# Mutating a helical minibinder against a Rhizobium SRPBCC protein

The starting design is an 88-residue minibinder that rests three helices against its target, an SRPBCC family protein from Rhizobium.

Target: MNIQSSKGQDTMFQSFHQDQRHTIHLPGTPKRCFGFFTPEGERLWVDDWSPAYFHRTIAVSLEGTVFSTGHDGEMTIWVVADHDPDDHRIRYSRISPGVRAVLVDVHCRPEENGTAVEIRYRSTGLSPTGNAVIEAMSGPAFPAMIEAWKHRILPLL

Starting design: MSKAAKRLEKVLADAREARAILQEALETGDMEELEEKALPFVNLIASAWDNSFVEADPNSPNNPSIEELIAALDEWIEIIENGLEKEQ

Predicted complex (target, then binder):
């Protein structure tokens, strides 16, 4: 009789975690590009993006803003966890209950002929469905998604 | 009208309302009324500010003037209008 089988029962669900980054290159200054990655800025280029705010902050500081979206059929709660407009950084905590939690970082940096925009997703699965979503973003799917953002933003620049 | 055009028209209406609120506050000086009226638009105003060519005063980087915010909103409105034109 194998006694170790009871030890494994406490770890039935194994949460997946991934840390992915991709950089796109946009014309214009970091400040010009950065605004498109704020909650209201995404209204200009993200289909079905309609933030429903639970908490709003003071006029030029977004940190602590709480909102939800239903875009892509994924009910998601967002917190702006950090906002540094002078360094052109924003961090979101995005949580899709029962699916995944993601830390999203956007950082715009100057380069010789434009702006490098680095996007980072640190994703944690909250269920087998969430693990599958995260695993589907492994490899080339994540860079492809972020490159598609560039194509949506370019006409606005 | 496409979904994108409807979305952009809504954002444009919001941006114009935010601008009008700021302009009225500039003319009247009523800062309490500004804070109340602008509350629904604070994230839109912050996004316009983050996007604009208007640079923050290094001595007051988190407190732009009403004039600076209006200038940022004018830039934002132009972006939205151009985007709407391309959708039509």
């Amino acid at each position: 009789m194998n006694i170790q089988s009871s030890k494994g029962q406490d770890t039935m669900f194994q949460s997946f975690h991934q840390d992915q980054r991709h950089t796109i290159h946009l014309p214009g200054t970091p400040k010009r590009c950065f605004g498109f990655f704020t909650p209201e800025g995404e209204r200009l280029w993200v289909d079905d993006w309609s933030p429903a705010y639970f908490h709003r902050t003071i006029a030029v500081s977004l940190e602590g803003t709480v909102f939800s979206t239903g875009h892509d059929g994924e009910m998601t709660i967002w917190v702006v966890a950090d906002h540094d407009p002078d360094d052109h950084r924003i961090r979101y905590s995005r949580i899709s209950p029962g699916v995944r939690a993601v830390l999203v970082d956007v950082h715009c940096r100057p380069e010789e002929n434009g702006t490098a925009v680095e996007i980072r997703y640190r994703s944690t699965g909250l269920s087998p469905t969430g693990n599958a979503v995260i695993e589907a973003m492994s490899g080339p799917a994540f860079p492809a998604m972020i490159e598609a953002w560039k194509h949506r933003i370019l006409p606005l620049l | 009208m496409s979904k994108a055009a409807k979305r952009l028209e809504k954002v444009l209406a919001d941006a114009r309302e935010a601008r009008a609120i700021l302009q009225e506050a500039l003319e009247t000086g009523d800062m309490e009324e500004l804070e109340e009226k602008a509350l629904p638009f604070v994230n839109l105003i912050a996004s316009a500010w983050d996007n604009s060519f208007v640079e923050a005063d290094p001595n007051s980087p988190n407190n732009p003037s009403i004039e600076e915010l209006i200038a940022a909103l004018d830039e934002w409105i132009e972006i939205i209008e151009n985007g709407l034109e391309k959708e039509q």

Helix 1 lies along target R43 to D48. Helix 2 crosses target T38, V60 and L62, with the following loop beside target K31 and R32. Helix 3 reaches target R32, L44 and L156. All structures and binding outcomes here are predicted by computation, and none has been measured.

Each design mutates the current lead, the best binder so far, beginning with this one.

## I45->V + D50->N + S52->N + I80->L

In helix 2, binder I45 has no steady target contact, while D50 hydrogen-bonds to target H83 and touches F34 and T38. The binder's loop residue S52 bonds to target K31 through its backbone, and binder I80, in helix 3, meets target L44. Carrying these mutations, the binder is predicted to bind worse than the current lead.

Binder N50 bonds to target V60 instead, while positions 52 and 80 keep their partners. Losing target H83 may be the cost, though no mutation is isolated.

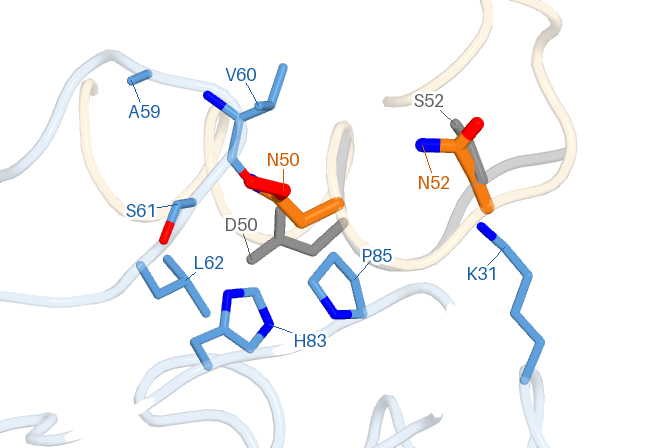
D50->N and S52->N near target K31, V60 and H83, with the old binder laid onto the new pose, old side chains gray, new ones orange and target residues blue. Here and below, any dashes link polar atoms that lie close in one sampled model; the text goes by what most predictions agree on, which may be fewer bonds.

## R7->K + D14->G

In helix 1, binder R7 hydrogen-bonds to the target backbone at R43 and V46 and forms a salt bridge with D47. Binder D14 pairs with target R43. After these mutations, the binder is expected to bind far more loosely.

The pose shifts, binder K7 keeps only the bond to target V46, and binder G14 loses contact. Lysine probably cannot reproduce arginine's spread of hydrogen bonds, and glycine may also weaken the helix.

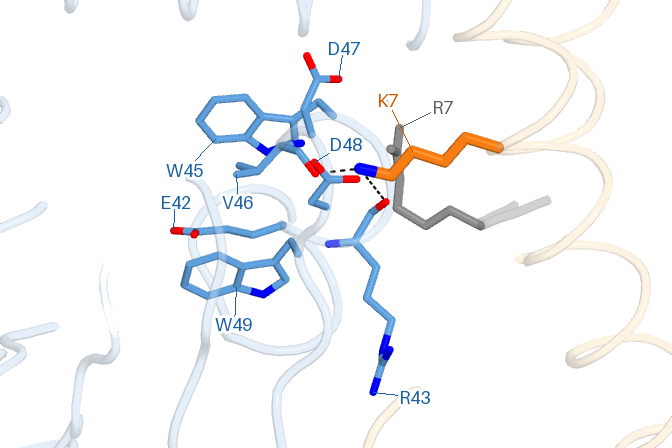
R7->K beside target R43, V46 and D47.

## R7->V

Binder R7 now changes alone, opposite target R43, V46 and D47. R7->V leaves the modelled hold on the target far looser than the current lead's.

No reliable pose emerges. Short, nonpolar valine can supply neither arginine's side-chain hydrogen bonds nor its charge, which suggests that these anchor helix 1.

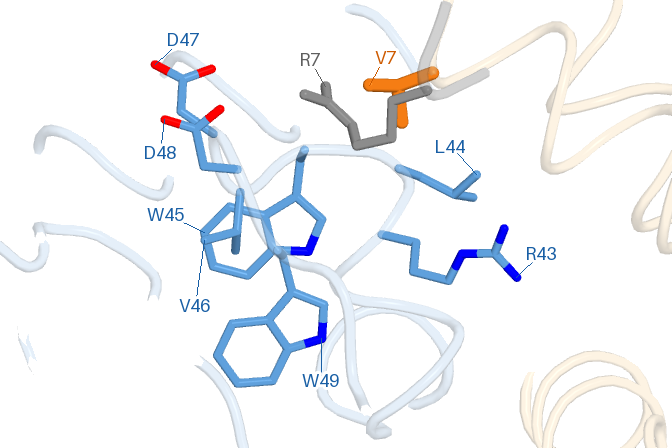
R7->V with target R43, V46 and D47.

## R7->I + E75->G

Binder R7 pairs with target D47, and binder E75, in helix 3, pairs with target R32. Predicted binding strength for this variant is far lower than for the current lead.

The binder's placement is uncertain. Given the valine result, losing the arginine could explain this without any help from the glycine.

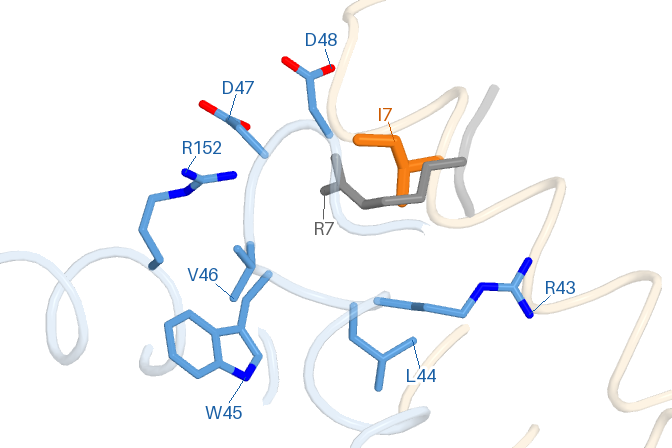
R7->I near target R43, D47 and R152.

## L8->E + W76->F

Binder L8, in helix 1, and W76, in helix 3, both lean on target L44, and the tryptophan also covers target G41. These mutations are predicted to leave the binder far less able to bind.

There is no dependable pose to inspect. A charge and a smaller ring plausibly spoil the hydrophobic packing around target L44.

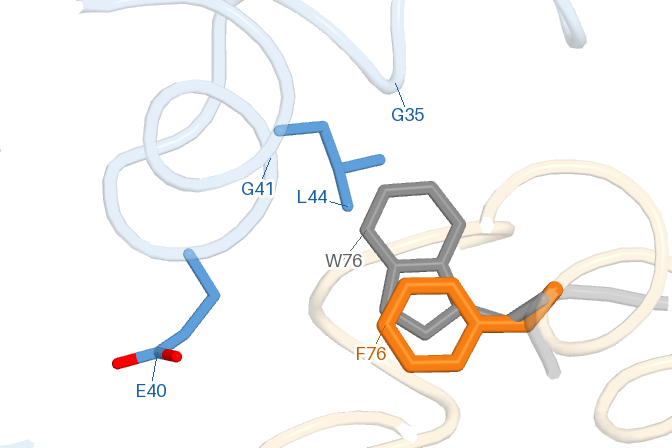
W76->F beside target E40, G41 and L44.

## L8->N

Here only binder L8, against target L44, changes. The variant's computed binding underperforms the current lead.

Binder N8 merely grazes target R43 and L44. A polar amide seems a poor substitute for leucine against a hydrophobic neighbor.

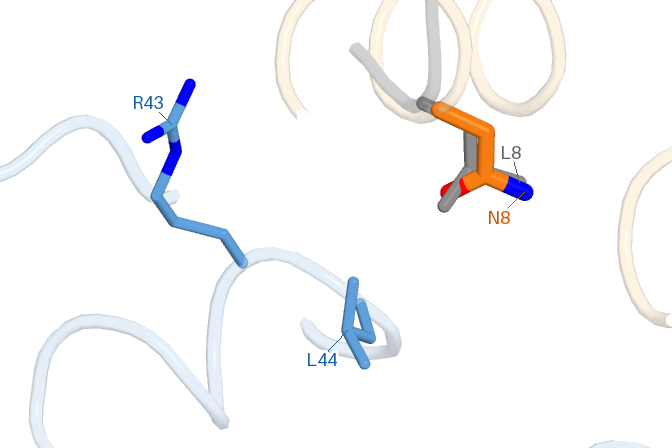
L8->N with target R43 and L44.

## E9->Q + K10->E

In helix 1, binder E9 makes no lasting target contact, and K10 sits near the similarly charged target R43. Carrying both mutations, the binder is predicted to bind better, and it becomes the current lead.

Binder Q9 stays out of contact, and E10 only brushes target R43. Relief of charge repulsion is a reasonable explanation, although the two mutations are not tested apart.

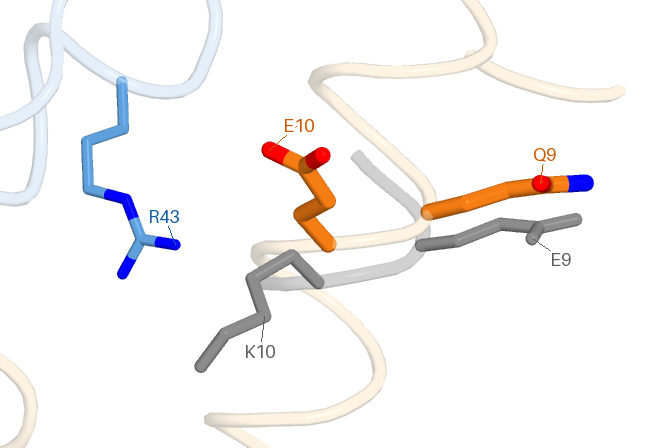
K10->E and E9->Q with target R43.

## K3->E + R7->A + V11->L + F53->W

In helix 1, binder K3 skims target D47 and D48, binder R7 engages target R43 through D47, and binder V11 touches target R43 and L44. In the loop, binder F53 rests on target R32. After these mutations, the binder is expected to bind far more loosely.

The pose is unresolved. Removing binder R7 is probably enough, so little can be learned about the other mutations.

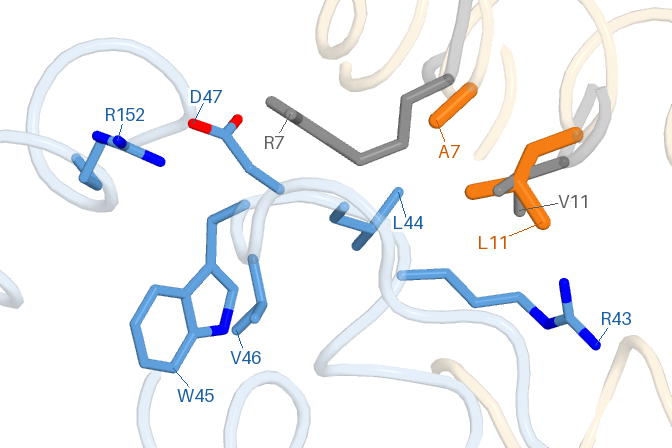
R7->A and V11->L near target R43, L44 and D47.

## F53->E

Binder F53 lays its aromatic side chain against target R32. F53->E leaves the predicted hold on the target tighter, and this design becomes the current lead.

Binder E53 still lies against target R32, now with a salt bridge, and hydrogen-bonds to target T29. A polar side chain appears to suit these polar neighbors better than a ring does.

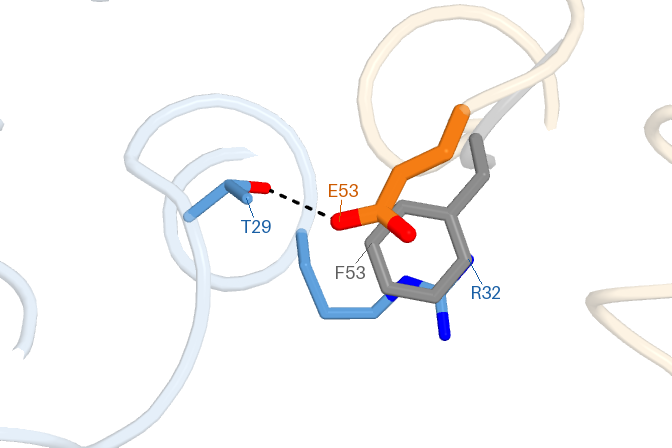
F53->E beside target T29 and R32.

## N51->F + E53->G

Binder N51, at the end of helix 2, hydrogen-bonds to target R32, while binder E53 engages target T29 and R32. Modelled binding strength for this variant is far lower than for the current lead.

Binder F51 contacts target R32, G35 and F36, but binder G53 disengages and I79 loses target F36. The rigid ring may crowd its neighbors, or glycine may loosen the loop.

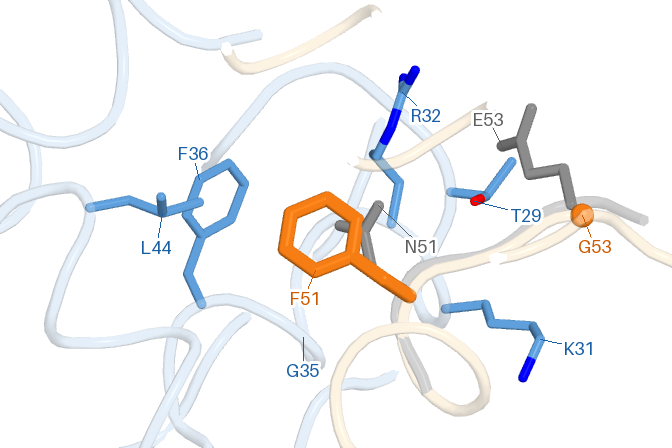
N51->F and E53->G with target T29, R32, G35 and F36.

## E75->R + G83->E

In helix 3, binder E75 forms a salt bridge with target R32, and binder G83 scarcely reaches target L156. The mutations are expected to leave the binder less able to bind.

Binder E83 settles against target L156, but binder R75 brings positive charge close to target R32. Exchanging attraction for repulsion is the likelier cause.

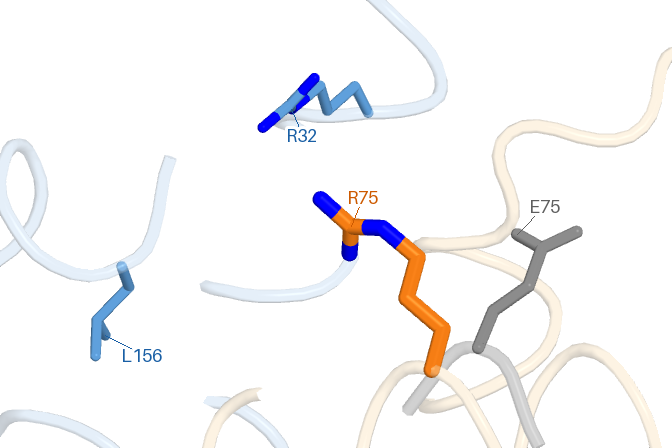
E75->R with target R32 and L156.

## E53->Q

Binder E53 hydrogen-bonds to target T29 and pairs with target R32. The E53->Q variant's predicted binding roughly parallels the current lead, which keeps its glutamate.

Binder Q53 retains only the packing against target R32. The earlier gain may therefore owe more to replacing phenylalanine with a polar residue than to the salt bridge.

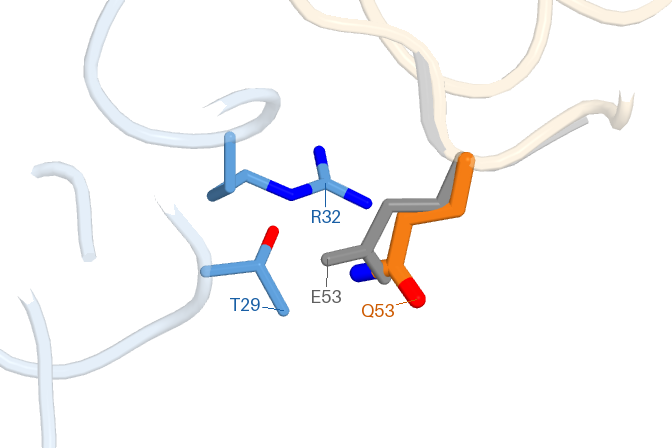
E53->Q near target T29 and R32.

## V42->K + N51->D

In helix 2, binder V42 touches target R56, and binder N51 bonds to target R32. Carrying these mutations, the binder is predicted to bind far worse than the current lead.

Binder K42 only skims target T57 and I58, and binder D51 bonds to the backbone of target G35 without pairing with R32. Repulsion between lysine and target R56, or a partly buried aspartate, could be responsible.

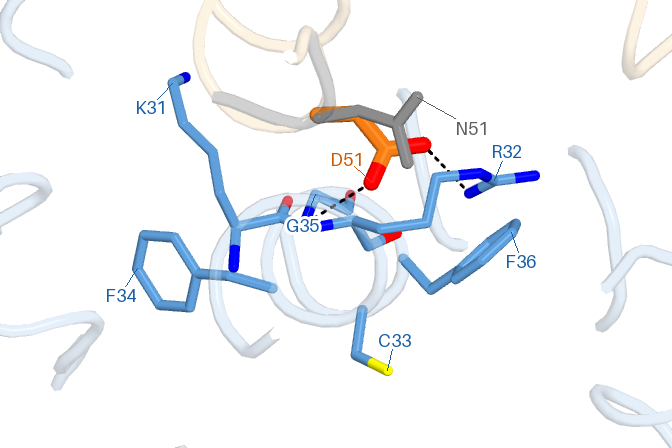
N51->D beside target R32, G35 and F36.

## L8->V

Binder L8 sits against target L44. After L8->V, the binder is expected to bind more loosely.

Valine still reaches target L44, but neighboring binder R7 loses its packing against target W45 and V46. Together with the asparagine result, this suggests that size and shape matter here as well as hydrophobicity.

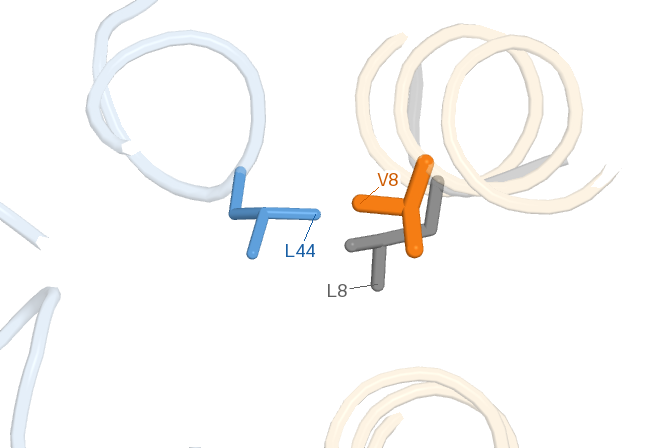
L8->V with target L44.

## I80->N

Binder I80 meets target L44 from helix 3. I80->N leaves the computed hold on the target far looser than the current lead's.

Asparagine hardly contacts target L44, and the bonds from the binder's loop to target K31 and R32 also disappear. A polar group probably disrupts a hydrophobic cluster that helps seat the whole binder.

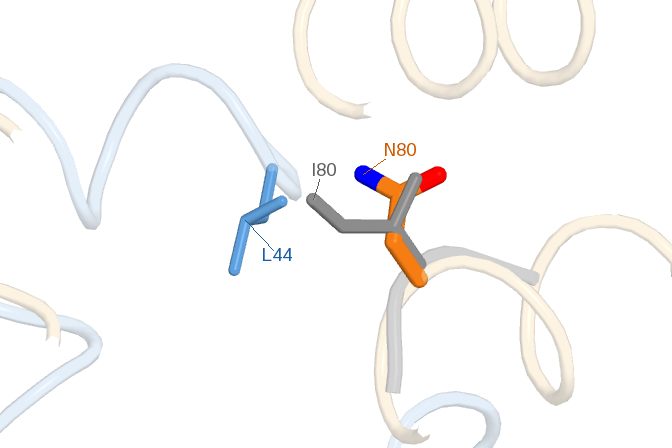
I80->N beside target L44.

## A38->G + L39->E + N51->M + N62->H

In helix 2, binder A38 has no steady target partner, while L39 grazes target R56 and binder N51 bonds to target R32. In the loop, binder N62 brushes target V60, P85 and D86. Predicted binding strength for this variant is higher, making it the current lead.

Binder G38 stays out of contact, E39 pairs with target R56, and binder H62 hydrogen-bonds to target D86. Binder M51 keeps its backbone bond to target R32 and nestles among target R32, G35, F36 and L44. Flexible, uncharged methionine may fit better than phenylalanine or aspartate, but no single mutation can take the credit.

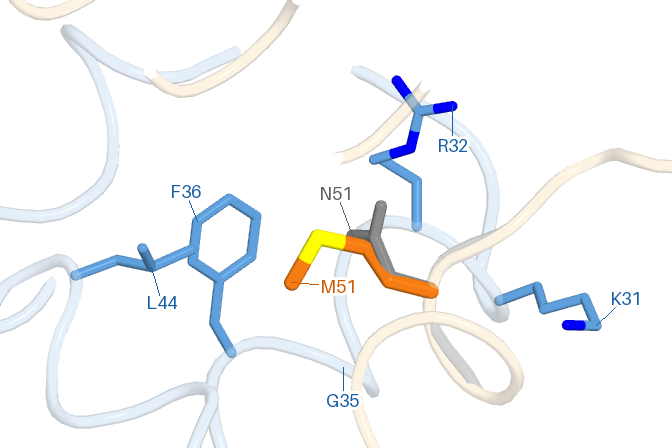
N51->M with target R32, G35, F36 and L44.

## E39->R

Binder E39 forms a salt bridge with target R56. E39->R is predicted to leave the binder about as able to bind, so the current lead stays.

Binder R39 makes only glancing contact with target R56. Since reversing the charge changes so little, that salt bridge probably contributes little.

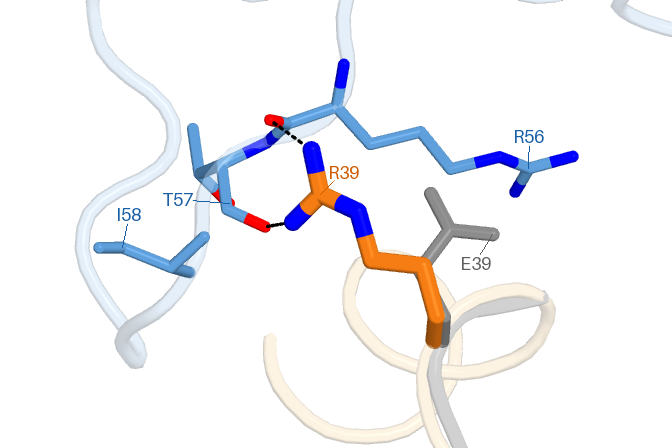
E39->R near target R56, T57 and I58.

## The final design and what this target wants

The best design carries E9->Q + K10->E + A38->G + L39->E + N51->M + F53->E + N62->H. It is predicted to bind far better than the start, with a confidently modelled interface.

Final design: MSKAAKRLQEVLADAREARAILQEALETGDMEELEEKGEPFVNLIASAWDMSEVEADPNSPHNPSIEELIAALDEWIEIIENGLEKEQ

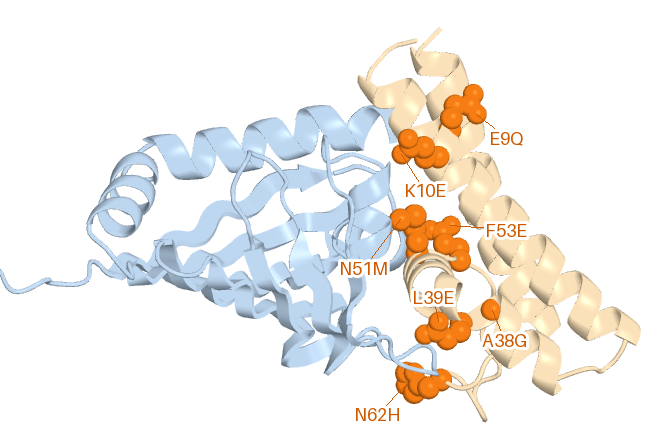
The final complex, with the target pale blue, the binder pale orange and side chains that differ from the start as orange spheres.

The predictions favor arginine at binder position 7, reaching target D47 and the nearby backbone. They also favor a hydrophobic cluster around target L44. Single mutations support binder L8 and I80 there, while the evidence for W76 and M51 comes only from combinations.

Around this core, the predictions favor a polar residue such as glutamate or glutamine at binder position 53. Less directly, they support keeping binder D50 against target H83 and binder E75 against target R32. Binder position 39 tolerates either charge.

The changes to avoid, on these predictions, are replacing binder R7, shortening L8, and putting polar residues at 8 or 80. Combined mutations also argue against positive charge at binder positions 10, 42 and 75, which face target arginines.